A histidine on a loop, just ahead of an exposed β-strand edge, was the landmark of this site on a ribonuclease inhibitor-like protein from Cyprininae. The design facing it was a 75-residue minibinder. All structures and binding effects here were computed, not measured.

Target sequence: MNHAQTPRDQDFSPGCRLYNCGVTDEGCSALTSALRSNPSHLRELSLSENKLRDSVKMLFDVLQNPQCKLEKLWLRDCGVTDEACAALTSALRSNPSHLRELNLSLNKLRDSMKLLSDVLQDPQCKLEKLWTLSV

Starting binder: MEVILYLKIEIKDKNTGEIEMPIEAIFEFPPSMSEEEKEKEAKKFVRELLKSLKKSNVDVEIEIRKGKSPFEEEE

Computed backbone of the complex, before any changes:
């Protein structure tokens, strides 16, 4: 007698689960809304291992706010796409002076390495640690 | 020296009880801010988060601690 096959396969409708990220969409929207009014006290944020995909772009609106002084952002294994990464690099250029650590490991980033390299070469960028280990 | 608040937030599916969205956040406040003001800011953030999730089928657990950043791994 095994445990359940995988935790995500028990009694679920697999097709709906595979493409339905409703809780994480609502969670990401709620987090963004809560931060939008006053992001200036946030310093470190980890959303690692959340199936965010395109919903992560809502967070990047907060990063563009000049009052946002976020120093560490961990998005490891979050389904960040090349499109979302392009939005991230644009947001970092809007507010480049505070972020010191960015973890994008275990995302399928095939075309984004040049954009990330350009951000690292920006003289105003103070990024000290960047993780991009892909799968 | 600034005061650090660590927030661990778990948004759970109400039907299954499984953690669907773990969130970890660190906030810093100026040391000149009173304990009452810091509490007010933390409660404001929590209130806005819960308000945005009110219509969702989720349970939310929130732990708030003062002190060391959990992002700094093993001691």
């Amino acid at each position: 007698m095994n445990h359940a096959q995988t935790p995500r396969d028990q009694d679920f409708s697999p097709g709906c689960r595979l493409y339905n990220c409703g809780v994480t969409d609502e969670g990401c929207s709620a987090l963004t809304s809560a931060l939008r009014s006053n992001p200036s006290h946030l310093r470190e944020l980890s959303l690692s291992e959340n199936k965010l995909r395109d919903s992560v772009k809502m967070l990047f609106d907060v990063l563009q706010n000049p009052q946002c002084k976020l120093e560490k952002l961990w998005l490891r294994d979050c389904g960040v796409t090349d499109e979302a990464c392009a939005a991230l690099t644009s947001a970092l250029r809007s507010n480049p002076s505070h972020l010191r650590e960015l973890n994008l490991s275990l995302n399928k980033l095939r075309d984004s390495m040049k954009l990330l390299s350009d951000v690292l070469q920006d003289p105003q960028c103070k990024l000290e640690k960047l993780w991009t280990l892909s799968v | 020296m600034e005061v650090i608040l660590y927030l661990k937030i778990e948004i759970k599916d109400k039907n299954t009880g499984e953690i669907e969205m773990p969130i970890e956040a660190i906030f810093e406040f100026p040391p000149s801010m009173s304990e009452e003001e810091k509490e007010k800011e933390a409660k404001k953030f929590v209130r806005e988060l819960l308000k945005s999730l009110k219509k969702s089928n989720v349970d939310v657990e929130i732990e708030i601690r003062k002190g060391k950043s959990p992002f700094e791994e093993e001691e």

That histidine was the target's His41. The binder's second strand ran past it, pairing backbone to backbone with target His41, Arg43, Glu44 and Ser46, while the binder's first helix lay against the target helix bearing Glu26, Ala30, Leu31 and Ala34. Each mutant was built from, and compared with, the best design so far, which I'll call the incumbent.

## Mutant 1: I26R/F71E

Carrying I26R/F71E, the binder was predicted to bind much like the starting design, which remained the incumbent. Binder position 26 kept its strand pairing with target Arg43 and Glu44, and the arginine added a salt bridge to Glu44. Meanwhile, replacing Phe71 in a binder loop gave up its contacts with target Glu44, Ser46 and Trp74. A gain may have cancelled a loss, or neither mattered much.

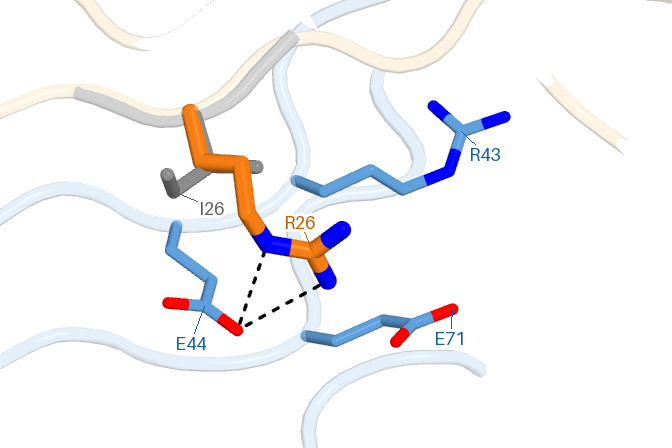
I26R beside target Arg43, Glu44 and Glu71, with the old side chain in gray, the new one in orange and target residues in blue. The close-ups each come from a single predicted structure, whose polar contacts are dashed; a bond that most other predictions lack is treated as absent in the text.

## Mutant 2: E75P

When it came to E75P, predicted binding stayed where it was, and the change was not kept. The binder's last residue had no lasting contact as glutamate and only grazed target Lys129 as proline, so there was probably little to gain or lose.

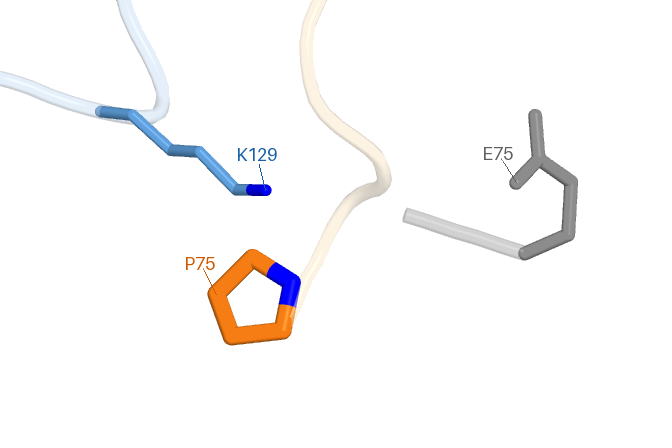
E75P near target Lys129, with the old binder laid onto the new pose.

## Mutant 3: L49K/S52N

Once L49K/S52N was made, the binder was expected to grip far more loosely than the incumbent. Leu49 and Ser52, on the binder's first helix, had both rested against target Ala30. The mutant could not be placed reliably on the target, leaving no new contacts to read. Burying a lysine's charge against a nonpolar helix face is a plausible cause, but the asparagine may have contributed.

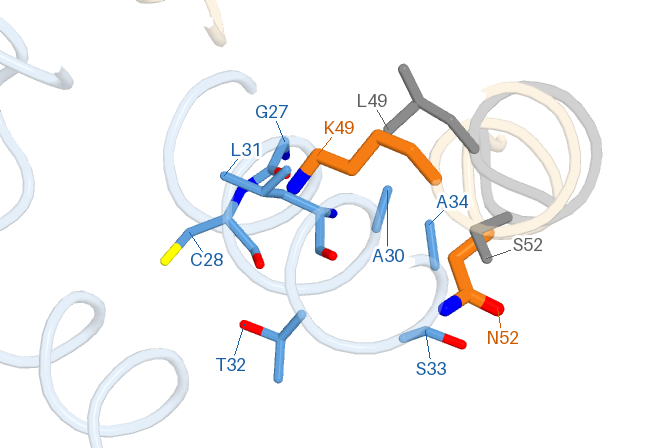
L49K/S52N laid onto the earlier design's pose, near target Gly27, Ala30, Leu31 and Ala34.

## Mutant 4: P22Y/S56R

With P22Y/S56R, the design was computed to be about as good a binder as the incumbent, and was set aside. On the binder's second strand, Tyr22 kept the backbone hydrogen bond to target Asn50 but lost proline's packing there. In a binder loop, Arg56 leaned on target Glu26, where serine had made a hydrogen bond. Binder Phe71 also left target Trp74. Together, these shifts apparently cost little.

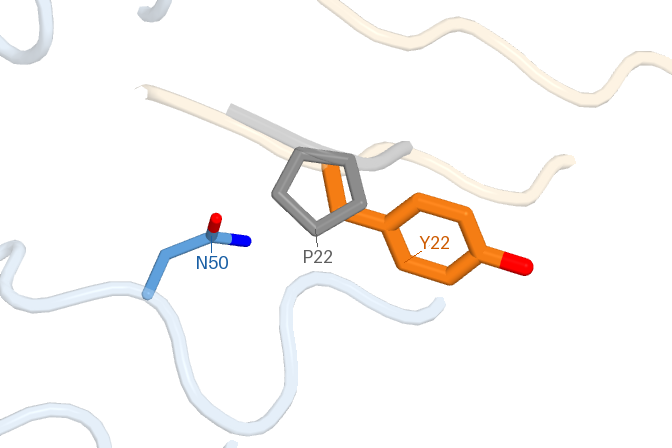
P22Y next to target Asn50.

## Mutant 5: I26R/E41N

As for I26R/E41N, modelled binding got worse. Binder Arg26 again formed a salt bridge with target Glu44, and position 41, on the binder's first helix, went from brushing target Asn38 to hydrogen bonding with it. These apparent gains don't explain the decline. Since I26R had been tolerated alongside F71E, E41N was the likelier cause, though this pair could not establish that.

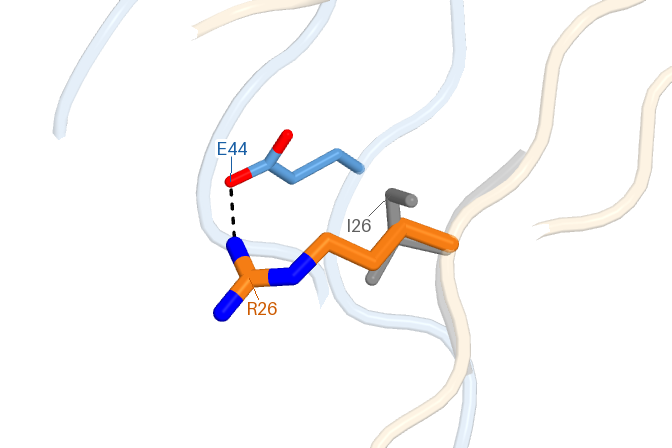
I26R facing target Glu44.

## Mutant 6: M21L/L53M

After M21L/L53M, the predicted grip was far looser than the incumbent's. On the binder strand, Met21 had reached target Gly27, Cys28 and Asn50, and leucine lost Cys28. On the binder helix, Leu53 had covered target Glu26 and Ala30, and methionine retained only Ala30. Both swaps preserved hydrophobicity, which points to shape: methionine is slender and flexible, while leucine is shorter and branched. Either change, or both, could have been responsible.

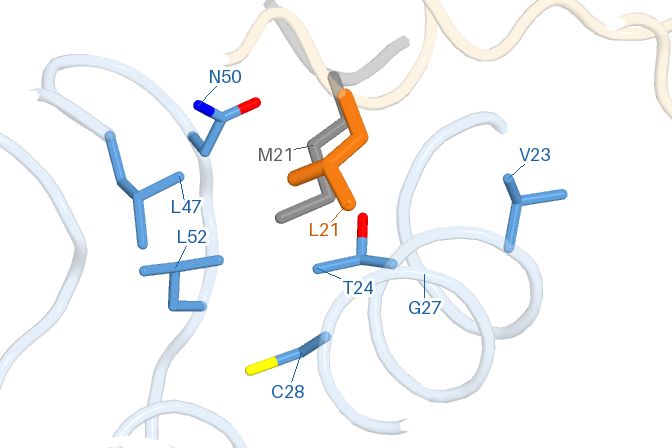
M21L among target Val23, Gly27, Cys28, Leu47 and Asn50.

## Mutant 7: E24N/I26D

Carrying E24N/I26D, the design was predicted to be a weaker binder than the incumbent. Both strand positions kept their backbone bonds, binder Asn24 to target Ser46 and binder Asp26 to target Arg43 and Glu44. However, the aspartate put a negative charge close to that of Glu44. Repulsion is the natural inference, although I26D was not tested alone.

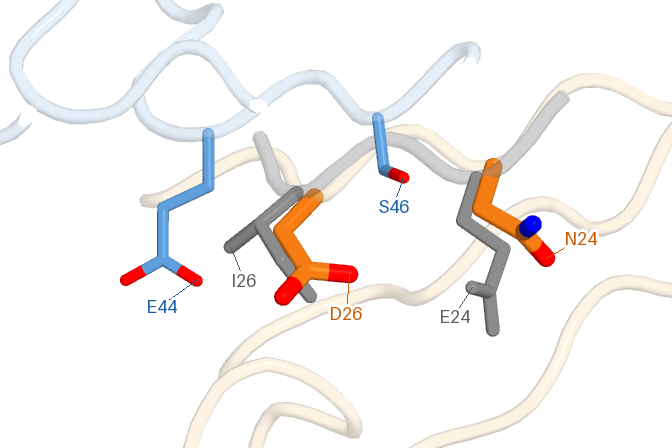
E24N/I26D opposite target Glu44 and Ser46.

## Mutant 8: I26N

For I26N, computed binding held level, so the isoleucine stayed. Binder Asn26 preserved the strand pairing, still lay against target Glu44 and added a hydrogen bond to it. The position evidently did not need a hydrophobic side chain. Asparagine is about the size of aspartate but neutral, which supports charge as the previous mutant's problem.

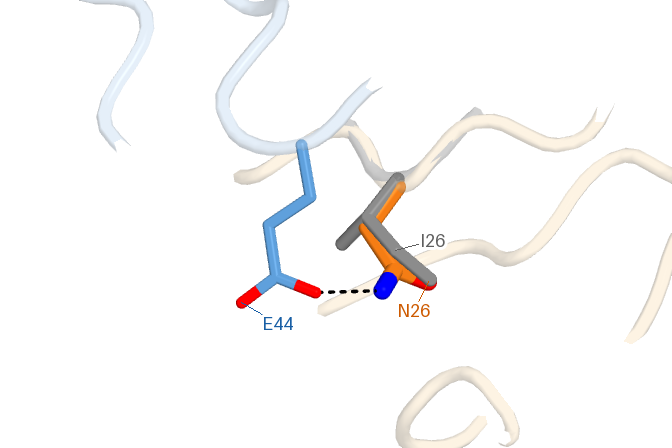
I26N alongside target Glu44.

## Mutant 9: L49T

Once L49T was made, the binder was expected to hold the target more loosely than the incumbent did. Binder Leu49 had pressed against target Ala30, whereas threonine only skimmed target Leu31. Threonine is shorter, more polar and less comfortable in a helix, and any of those might have hurt.

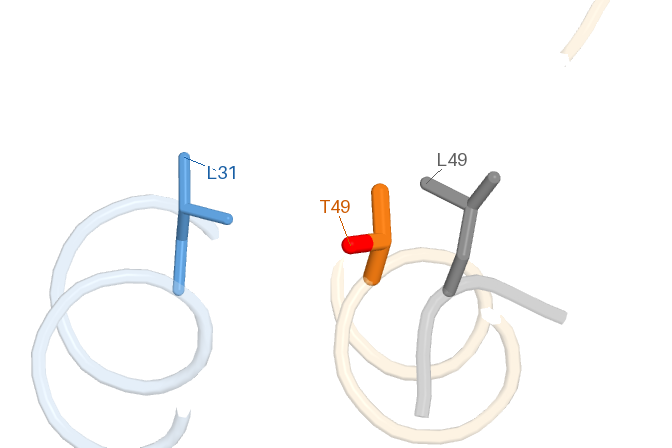
L49T near target Leu31, with the old binder superposed on the new pose.

## Mutant 10: L49A

Bearing L49A, the design was modelled as a weaker binder than the incumbent. Binder Ala49 still touched target Ala30, but binder Val58 lost contact with target Val23. Alanine is nonpolar and favors helices, so the simplest explanation covering both it and threonine is that leucine's bulk was needed between the helices.

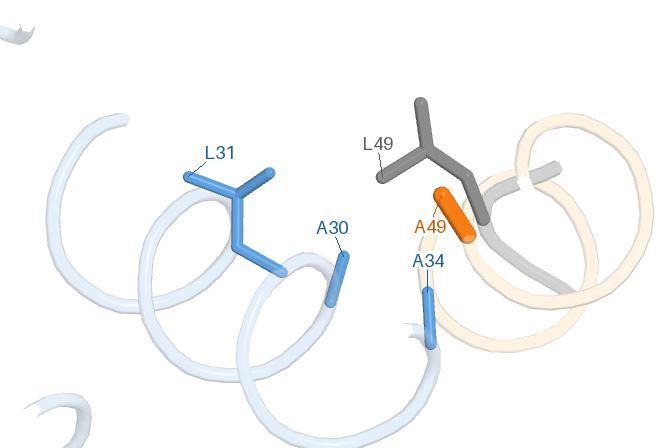
L49A facing target Ala30, Leu31 and Ala34.

## Mutant 11: E28K/E75P

When it came to E28K/E75P, predicted binding got better, and this mutant became the incumbent. On the binder strand, Glu28 had formed a salt bridge with target Arg43. Lys28 bridged to target Glu44 instead and lay against both residues, keeping the backbone pairing with target His41 while losing a further hydrogen bond to it. Binder Pro75 merely brushed target Trp131. Because E75P alone had made no difference, the lysine probably supplied the gain, perhaps by complementing the acidic Glu44.

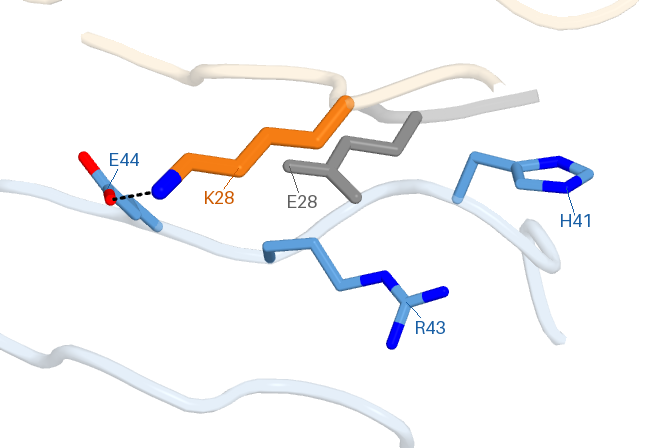
E28K with target His41, Arg43 and Glu44.

## Mutant 12: E41N

With E41N in place, the computed grip was looser than the new incumbent's. In that incumbent, binder Glu41 nestled against target Pro39, Ser40 and His41, hydrogen bonding to the backbone of the latter two and to the histidine side chain. Asparagine made only glancing contact with His41. Being shorter and uncharged, it presumably could not hold the loop as the carboxylate had.

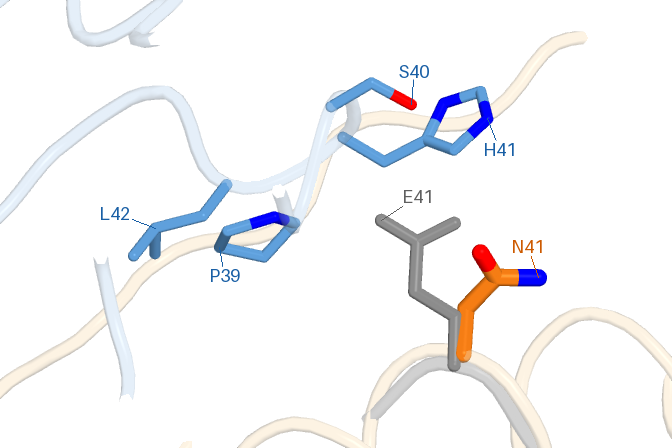
E41N at target Pro39, Ser40, His41 and Leu42.

## Mutant 13: P30I

Carrying P30I, the binder was predicted to be weaker than the incumbent. Binder Pro30, in the loop after the second strand, had only a faint contact with target His41, and isoleucine had no steady contact at all. Binder Glu41 also lost its packing against target Pro39. The proline's rigidity may therefore have helped position nearby parts of the binder.

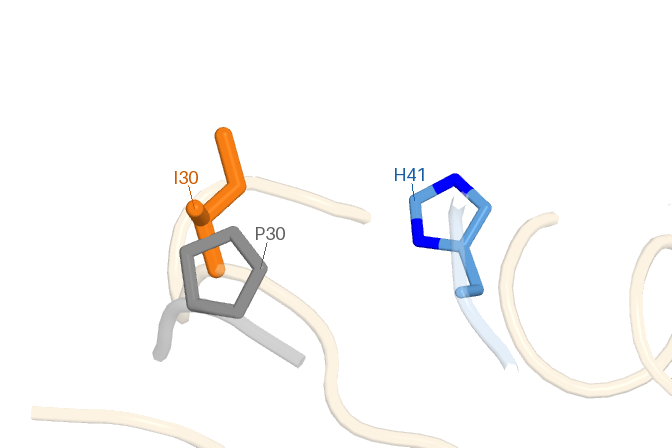
P30I near target His41.

## Mutant 14: E24M

As for E24M, modelled binding stayed about the same, and the incumbent stood. Methionine at binder position 24 made the same backbone bond to target Ser46 as glutamate, suggesting that the main chain did the work here.

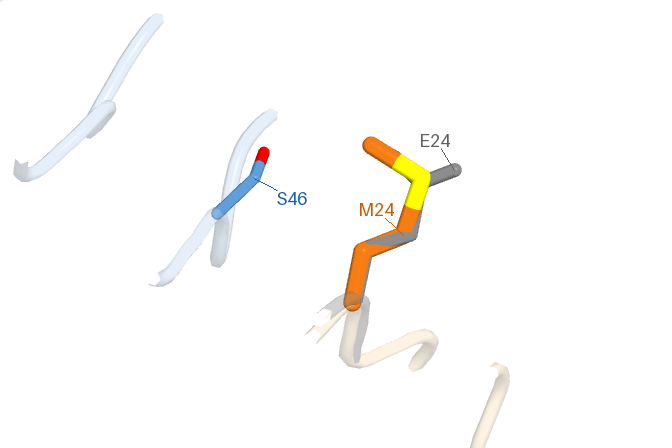
E24M across from target Ser46.

## Mutant 15: P22R

Once P22R was made, the binder was expected to grip more tightly than the incumbent, and the change was carried forward. Binder Arg22 kept the backbone hydrogen bond to target Asn50 without proline's packing. Nearby, target Leu31 gained contact with binder Ile23 and lost it with binder Leu49.

These contacts don't clearly explain the gain. Removing proline might have let the strand settle, but tyrosine had brought no benefit alongside S56R. Either arginine offered something particular, or the other differences between those designs mattered.

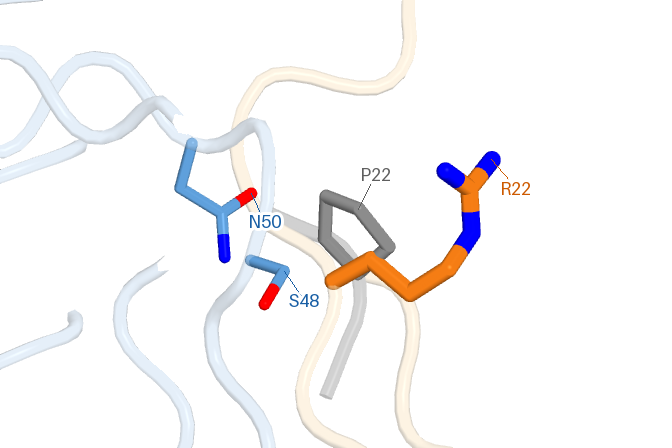
P22R beside target Ser48 and Asn50.

## Mutant 16: E24Q/I26V

With E24Q/I26V, the design was predicted to bind much like the incumbent, and neither change was kept. Binder Gln24 still paired with target Ser46, and binder Val26 with target Arg43 and Glu44. Binder Glu74 picked up a contact with target Trp74, to no evident benefit. Again, the strand pairing seemed to tolerate different side chains.

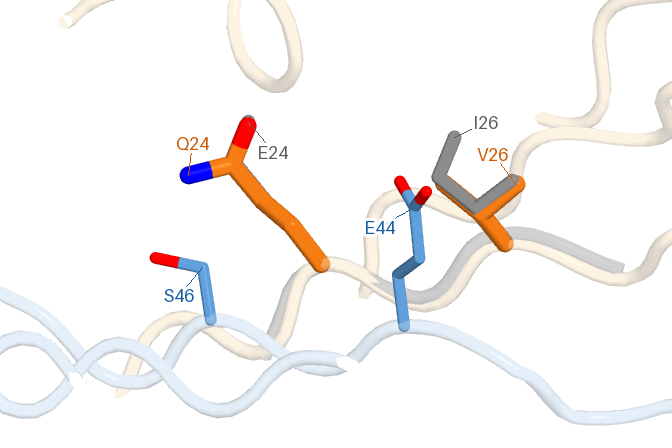
E24Q/I26V opposite target Glu44 and Ser46.

## What this target wanted

The best design carried P22R/E28K/E75P and was predicted to bind far better than the start, with a confidently modelled interface.

Final binder: MEVILYLKIEIKDKNTGEIEMRIEAIFKFPPSMSEEEKEKEAKKFVRELLKSLKKSNVDVEIEIRKGKSPFEEEP

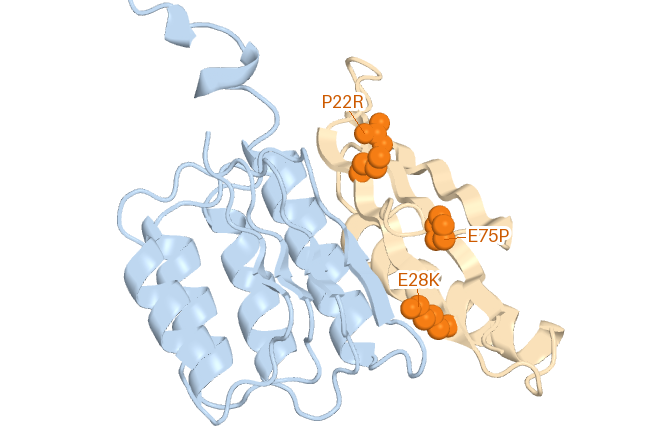
The final complex, with the target in pale blue, the binder in pale orange and the P22R/E28K/E75P side chains as orange spheres.

The predictions favored a binder strand paired along target His41 to Ser46 through binder positions 24, 26 and 28. Positions 24 and 26 accepted varied side chains, although an acid at 26, beside target Glu44, looked worth avoiding. The favored residues along this strand were a lysine at 28, within reach of Glu44, and an arginine at 22, by target Asn50.

Against the target helix, the predictions favored well-fitted nonpolar side chains. Binder Leu49 fared better than smaller or polar replacements, and binder Met21 and Leu53 were best left unswapped. Binder Ile23, Phe27 and Phe45 also lined the interface, but were never varied.

At the target's His41 loop, the predictions favored glutamate over the shorter, neutral asparagine at binder position 41, and proline over isoleucine at binder position 30. An added salt bridge or hydrogen bond did not by itself guarantee better predicted binding.